The binder is modelled against a largely helical surface on an SCP2 sterol-binding domain-containing protein from Pseudomonadota. This surface also takes in a strand and nearby loops, and it mixes nonpolar side chains with charged ones. The binder is a helical minibinder of 85 residues.

Target sequence: MSPRELLHQLPSVFNKVAAGPLRCTIQFIASESAYVTVADGTCTVCDGTAPDADLVVTLSDKYLVELLKGKLNPAIGLMLRKLKAEGNLDLGMSLTSLFDFSKL

Starting binder sequence: NEEFEELKKNLLKLAKILEKNFDPKMAKDILEAAKEFKKEFGGESKKFNKLIDRLIKAAERMIKDDDDKKAQKELAEILKDMGEQ

A model of the two together, with the target as the first chain:
């Protein structure tokens, strides 16, 4: 399954209780880019580039698949230079509470 | 060298994240990363190499006792110091 297809599965594993009142947009840049928007207890995914992302994560397709399957910790990925992140890094660390990657 | 400078920037970001969002399961991954840092960057300076050794020891303490709050804080401080080199 491609990382773009996995990104589009994120709404199915979204934890709206953990999200609470959170409003954010997270841009993923890989071979195919997509962004995830969390607002009003919902999660949506759009292909392409967001106009105003709060966090931009850039990584290879391989590492994006590992991240989405819970096999790559975001903080360790940054430390090992497996990903680059710009913006609100607290959102990047919240990914594991917002989404149940064990179900992907 | 550019790779060393980029590593130091990422270590500062990681230190900030760990102060707010520490997951004890990260200790094993930090240990593996520290061993790789020692191989790749251990020769950059004696001070940086000593910081890598301290990072290894703190990560090993966290693996042994995942509720060790002193080791948790020390990990973040060591990463910050490494990034400021």
């Amino acid at each position: 399954m491609s990382p773009r297809e996995l990104l589009h599965q994120l709404p199915s594993v979204f934890n709206k209780v953990a999200a609470g009142p959170l409003r954010c947009t997270i841009q993923f840049i890989a071979s195919e880019s997509a962004y995830v928007t969390v607002a009003d207890g919902t999660c949506t995914v759009c292909d392409g580039t967001a106009p105003d992302a709060d966090l931009v994560v850039t990584l290879s397709d391989k590492y994006l698949v590992e991240l989405l399957k819970g096999k790559l910790n975001p903080a360790i990925g940054l430390m090992l230079r497996k990903l680059k992140a710009e913006g609100n890094l607290d959102l990047g660390m919240s990914l594991t509470s917002l989404f149940d990657f064990s179900k992907l | 060298n550019e790779e060393f400078e980029e590593l130091k920037k990422n270590l500062l970001k990681l230190a900030k994240i760990l102060e707010k969002n520490f997951d004890p399961k990260m200790a094993k991954d930090i240990l593996e990363a520290a061993k790789e840092f020692k191989k790749e960057f251990g020769g950059e300076s004696k001070k940086f190499n000593k910081l890598i050794d301290r990072l290894i020891k703190a990560a090993e303490r966290m693996i042994k006792d995942d509720d060790d709050k002193k080791a948790q804080k020390e990990l973040a401080e060591i990463l910050k110091d490494m990034g400021e080199q």

Every structure and outcome here comes from computer prediction, with nothing measured in an assay. Each trial is made on the running best and compared with it. At first that is the starting design, which has no reliably predicted position on the target.

## Trial 1: position 17

Q: What does p.Ile17Leu, in the binder's first helix, do?

A: The predicted effect is neutral, and the starting design stays the running best. Leucine is an isomer of isoleucine, so the swap keeps the size and hydrophobic character while moving the branch point. Neither version docks reliably, which leaves no contacts to compare.

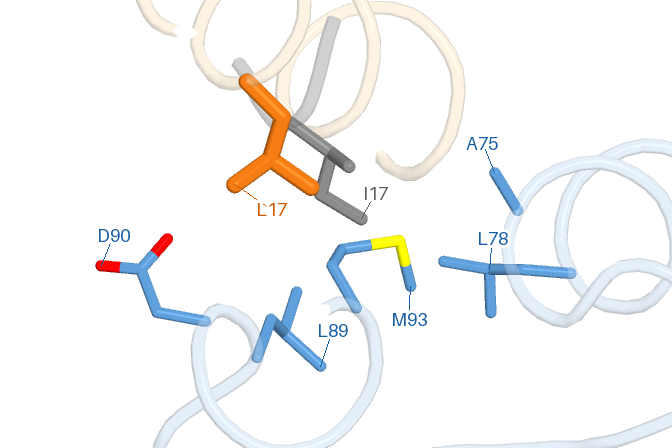
The p.Ile17Leu swap near target Ala75, Leu78, Leu89, Asp90 and Met93, with the old side chain in gray, the new one in orange and target residues in blue. The close-ups each come from a single predicted structure, whose polar contacts are dashed; the text goes by what most predictions agree on, which may be fewer bonds.

## Trial 2: positions 30 and 79

Q: How does the binder fare with p.Ile30Trp in its second helix and p.Leu79Pro in its fourth?

A: It ranks about the same, and neither swap is kept. The large ring of Trp30 rests against target Met79, while binder Pro79 makes no lasting contact with the target. Proline tends to disrupt helices and might offset a useful tryptophan, but the pair cannot be separated here.

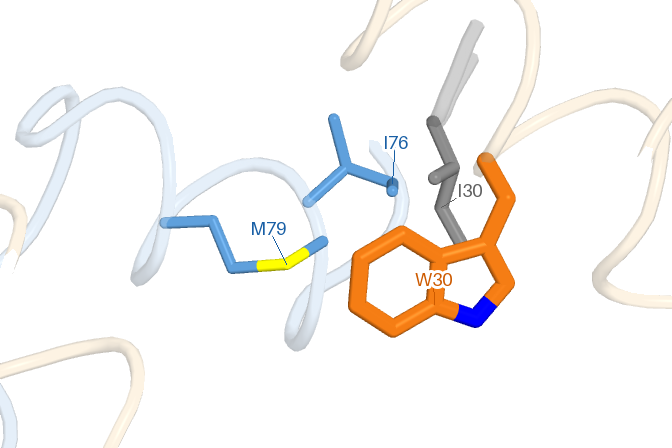
The p.Ile30Trp swap with target Ile76 and Met79.

## Trial 3: position 17

Q: What follows from p.Ile17Arg?

A: A predicted loss, so isoleucine stays. The swap puts a long, positively charged side chain in the first helix. With both placements uncertain, contacts cannot explain the result, though the tolerance of leucine suggests that this position prefers something nonpolar.

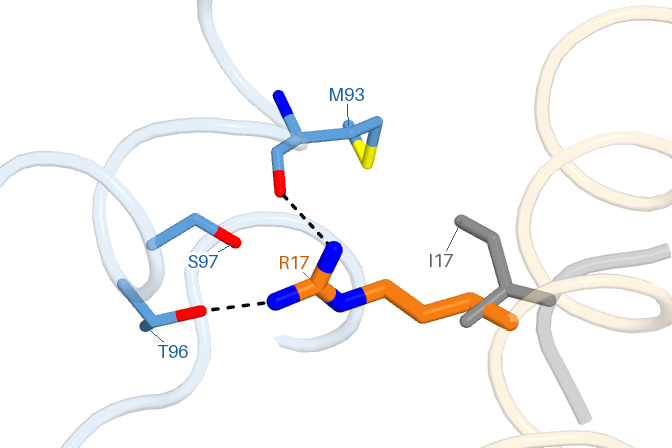
The p.Ile17Arg swap with target Met93, Thr96 and Ser97, the old binder laid onto the new pose.

## Trial 4: position 10

Q: How does p.Asn10Glu, also in the first helix, rank?

A: It ranks worse and is dropped. Glutamate is longer than asparagine and adds a negative charge. The binder lacks a dependable pose with either, so it is unclear whether length, charge or something else is responsible.

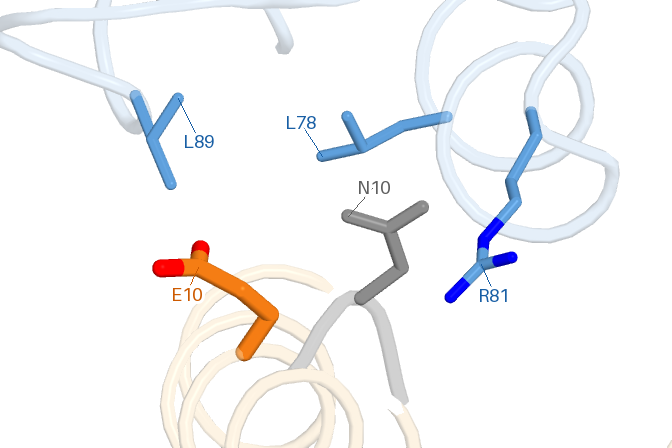
The p.Asn10Glu swap with target Leu78, Arg81 and Leu89.

## Trial 5: positions 31 and 81

Q: What comes of pairing p.Leu31Ala in the binder's second helix with p.Asp81Glu in its fourth?

A: The ranking is essentially unchanged, and both are left behind. One swap trims a hydrophobic side chain and the other lengthens an acidic one. The binder's placement is as unresolved afterward as before.

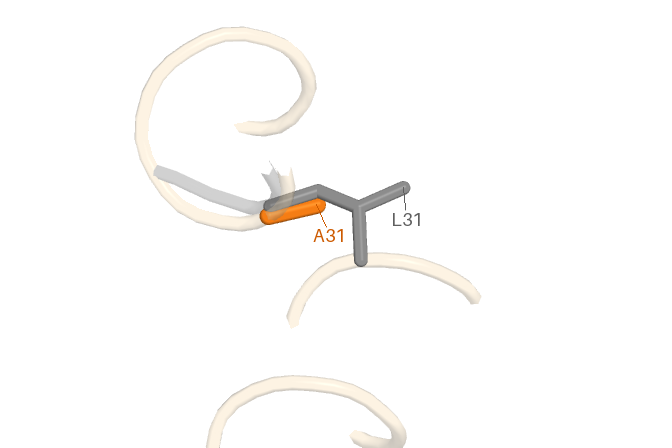
The p.Leu31Ala swap, with the old binder laid onto the new pose and no target residue close enough to draw.

## Trial 6: position 3

Q: What is the effect of p.Glu3Gln, near the start of the first helix?

A: It is predicted to be neutral, so glutamate remains. Glutamine has a similar shape without the charge, and it only grazes target Arg81. The starting design offers no trustworthy contacts for comparison.

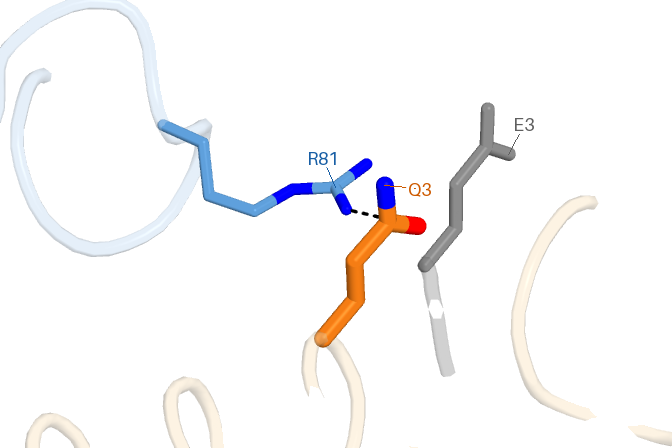
The p.Glu3Gln swap with target Arg81.

## Trial 7: position 29

Q: Where does p.Asp29Glu, in the second helix, leave the design?

A: About level, with the starting design still the running best. The side chain grows by a methylene group and keeps its negative charge. Neither form settles convincingly on the target.

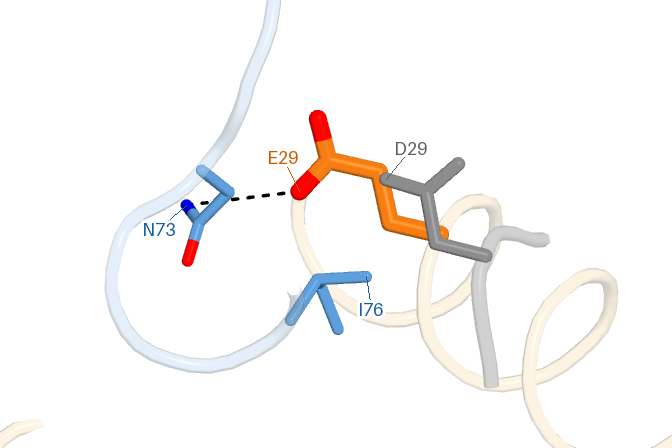
The p.Asp29Glu swap with target Asn73 and Ile76.

## Trial 8: position 21

Q: What happens with p.Asn21His, in the loop after the binder's first helix?

A: This is a predicted gain, and the variant becomes the running best. The asparagine version has no reliable placement, whereas His21 forms a hydrogen bond with target Asp90 and lies against target Met93. Histidine offers both ring nitrogens for hydrogen bonding and a flat face for packing. That combination plausibly suits a spot where an acid neighbours a methionine, and may help fix the binder in place.

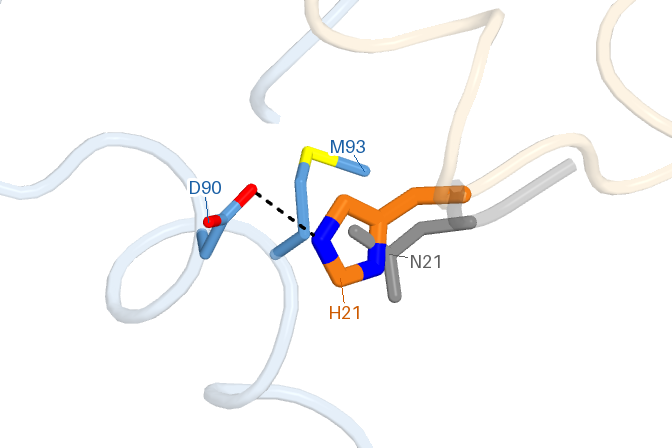
The p.Asn21His swap with target Asp90 and Met93.

## Trial 9: position 30

Q: With His21 in place, what does p.Ile30Phe do?

A: It yields no clear predicted change and is not adopted. Binder Ile30 packs against target Met79, and the phenyl ring reaches both Met79 and Ile76. Elsewhere, binder Lys13 loses its contact with target Leu78. The added and lost packing may roughly cancel.

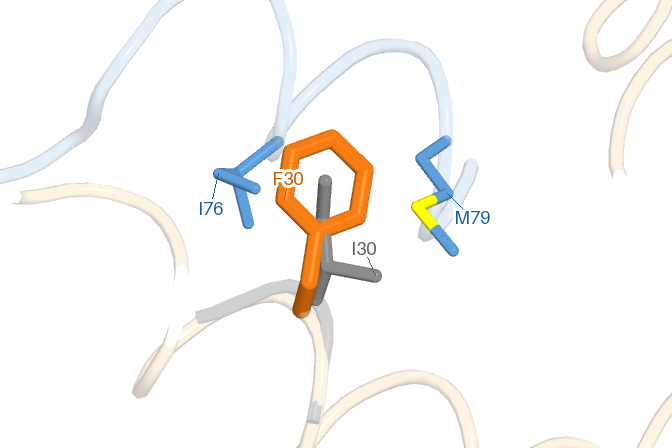
The p.Ile30Phe swap with target Ile76 and Met79.

## Trial 10: position 29

Q: How does p.Asp29Leu compare with the running best?

A: The predicted effect is negative, so aspartate stays. Binder Asp29 lies against target Ile76, and leucine keeps that contact while adding target Asn73. The contacts alone do not account for the loss. Since glutamate is tolerated in the starting design, this position may prefer a polar or acidic side chain.

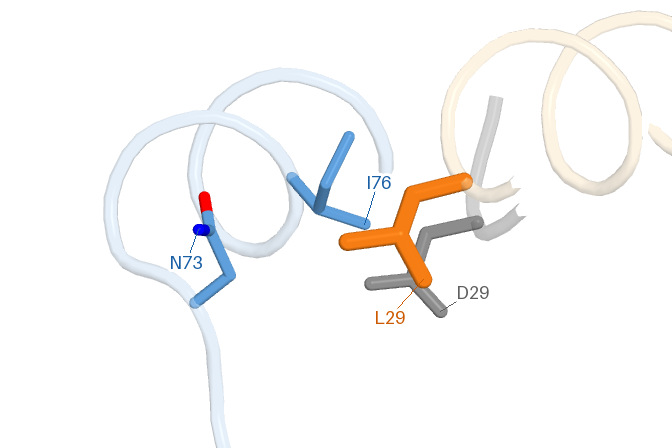
The p.Asp29Leu swap with target Asn73 and Ile76.

## Trial 11: position 3

Q: What does p.Glu3Gln do when the binder carries His21?

A: Once again the ranking holds steady, and the swap is set aside. Glutamate and glutamine each just brush target Arg81. So marginal a contact probably leaves the charge little to contribute in this design.

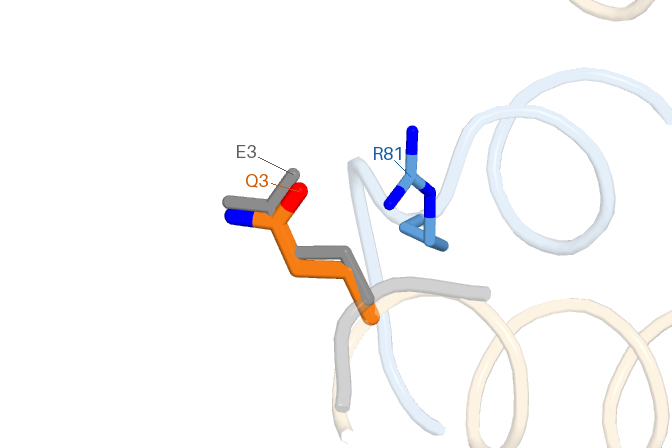
The p.Glu3Gln swap alongside target Arg81.

## Trial 12: position 55

Q: What results from p.Leu55Ile, in the binder's third helix?

A: A large predicted loss, and leucine is retained. Leu55 makes only glancing contact with target Met79, yet with isoleucine the binder no longer docks reliably. That faint contact hardly explains so big a drop. Isoleucine branches closer to the backbone, so it may disturb the packing of the binder's own helices.

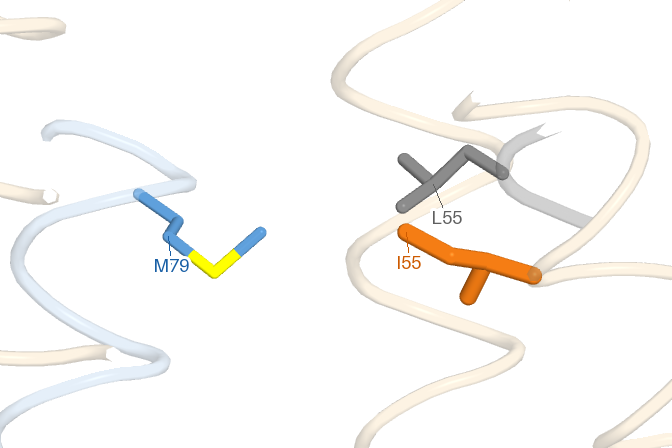
The p.Leu55Ile swap with target Met79.

## Trial 13: positions 13 and 33

Q: How do p.Lys13Leu in the first helix and p.Ala33Glu in the second perform together?

A: The variant ranks far worse and is discarded. In the running best, binder Lys13 packs against target Leu78 and Leu89, hydrogen-bonds to the backbone of Ala85 and forms a salt bridge with Glu86. Binder Ala33 sits against target Met79 and Leu80. After the swaps, no dependable pose remains.

Leucine cannot make the lysine's polar bonds, and glutamate brings bulk and charge to a nonpolar patch. Either swap, or both, could cause the loss.

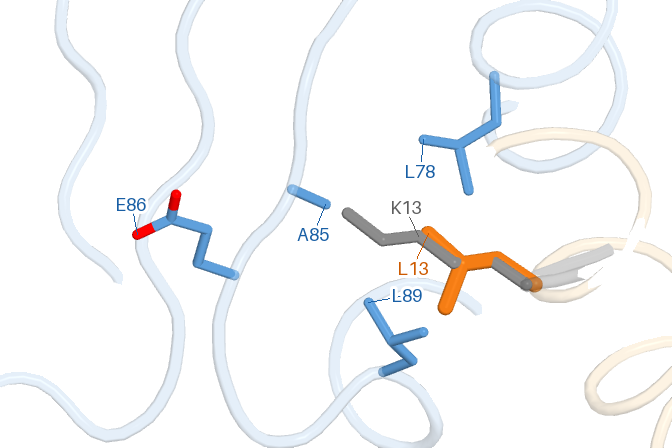
The p.Lys13Leu swap with target Leu78, Ala85, Glu86 and Leu89.

## Trial 14: position 7

Q: What about p.Leu7Asn, in the first helix?

A: The design ranks worse, so Leu7 is kept. Leucine lightly touches target Met79 and Arg81, while asparagine packs against Arg81 and hydrogen-bonds to it. However, packing disappears between binder Lys13 and target Leu78, binder Leu14 and target Ala75, and binder His21 and target Met93. The local bond seems to come at the expense of the fit farther along the helix.

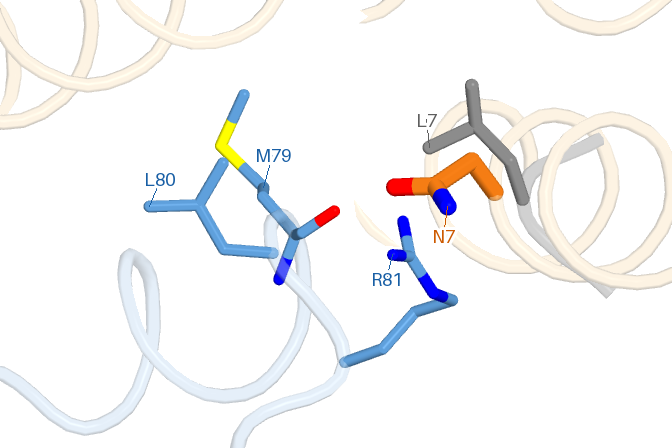
The p.Leu7Asn swap with target Met79, Leu80 and Arg81.

## Trial 15: positions 17 and 29

Q: What is the outcome of combining p.Ile17Glu with p.Asp29Ile?

A: The predicted effect is strongly negative, and the running best stands. Beforehand, binder Ile17 nestles against target Leu89 and Met93, and binder Asp29 touches target Ile76. Afterward, the binder's placement is uncertain. A charge at 17 and a hydrophobic residue at 29 each echo an earlier loss, so both are suspects and neither can be singled out.

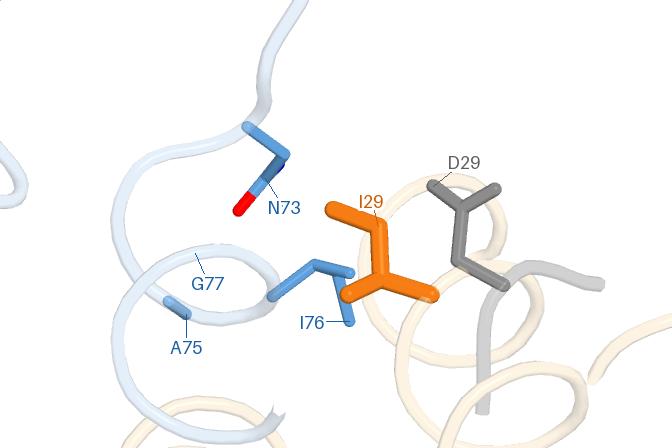
The p.Asp29Ile swap with target Asn73, Ala75, Ile76 and Gly77, the variant laid onto the earlier design's pose.

## Trial 16: positions 10 and 14

Q: What do p.Asn10Asp and p.Leu14Ala, both in the first helix, do together?

A: They give a predicted gain, and both enter the running best. Binder Asn10 packs against target Leu78 and hydrogen-bonds to its backbone. Asp10 keeps the packing but trades the hydrogen bond for a salt bridge with target Lys84. Binder Leu14 presses on target Ala75 and Met79, whereas the smaller Ala14 only skims these and Leu78.

New contacts join binder Ile17 to target Ala75, binder Met26 to target Asn73, and binder Leu79 to target Met79, although binder Lys13 leaves target Leu78. Less bulk at 14 may let the binder settle differently, and the salt bridge may help, but neither swap is tested alone. The earlier loss with glutamate at 10 cautions against crediting charge by itself.

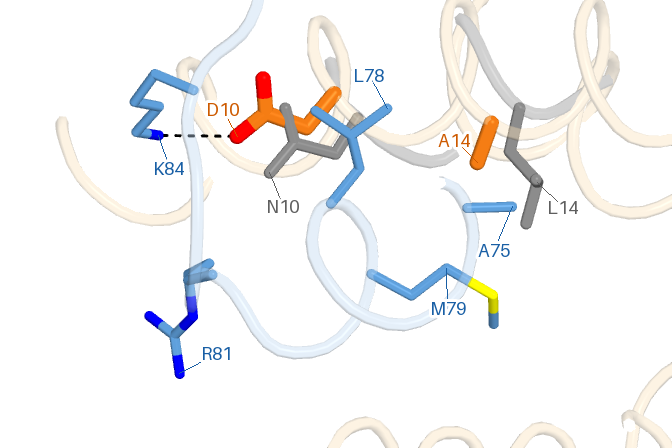
The p.Leu14Ala and p.Asn10Asp swaps with target Ala75, Leu78, Met79, Arg81 and Lys84.

## Trial 17: position 30

Q: How does p.Ile30Tyr fare in this design?

A: It ranks far better and becomes the running best. Binder Ile30 contacts target Met79, while Tyr30 packs against target Ile76 instead. Binder Lys13 regains target Leu78, binder Leu18 meets target Ala75, and binder Ala33 shifts from target Leu80 to Ile76. Binder Met26 and Asp29 both lose touch with Ile76.

The gain may reflect this wider reseating. An aromatic ring alone seems insufficient, since phenylalanine is neutral, as is tryptophan when paired with a proline swap. Tyrosine's hydroxyl makes no identified bond to the target, and the earlier rings sit in different designs, so the cause remains open.

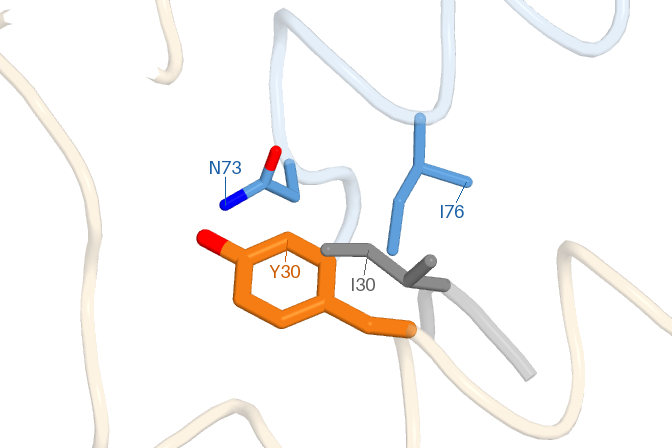
The p.Ile30Tyr swap with target Asn73 and Ile76, the old binder laid onto the new pose.

## The overall best

The best design carries p.Asn10Asp, p.Leu14Ala, p.Asn21His and p.Ile30Tyr. It ranks far better than the start, and its interface is predicted with confidence.

Final binder sequence: NEEFEELKKDLLKAAKILEKHFDPKMAKDYLEAAKEFKKEFGGESKKFNKLIDRLIKAAERMIKDDDDKKAQKELAEILKDMGEQ

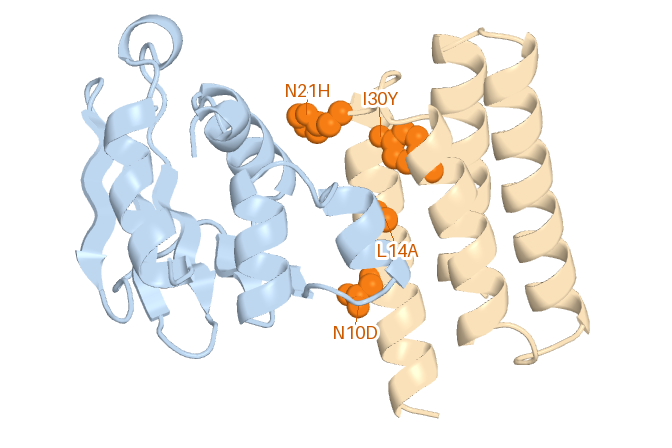
The whole final complex, with the target in pale blue, the binder in pale orange and side chains that differ from the start as orange spheres.

## What the target wants

The predictions favor nonpolar packing over target Ala75, Ile76, Met79 and Leu80. Binder Ala14, Ile17 and Leu18 cover Ala75, with Ile17 also reaching target Pro74, Leu89 and Met93. Binder Tyr30 and Ala33 cover Ile76. Binder Leu11, Ala33, Phe37, Leu55 and Leu79 gather around target Met79, and Phe37 also meets Leu80.

Around this patch, the predictions favor complementary polar groups. Binder His21 bonds to target Asp90 while packing on Met93, and binder Lys13 and Lys20 pair with target Glu86 and Asp90, respectively. In the final model, binder Glu3 and Asp10 both form salt bridges with target Arg81, so Asp10 has changed partners. Several of these positions are never varied, and their roles rest on the modelled contacts alone.

The predictions disfavor charge at binder position 17, a hydrophobic side chain at 29, asparagine at 7, isoleucine at 55, glutamate at 10 in the starting design, and the pairing of Leu13 with Glu33. They favor swaps that fit the interface as a whole over those that merely add a local contact.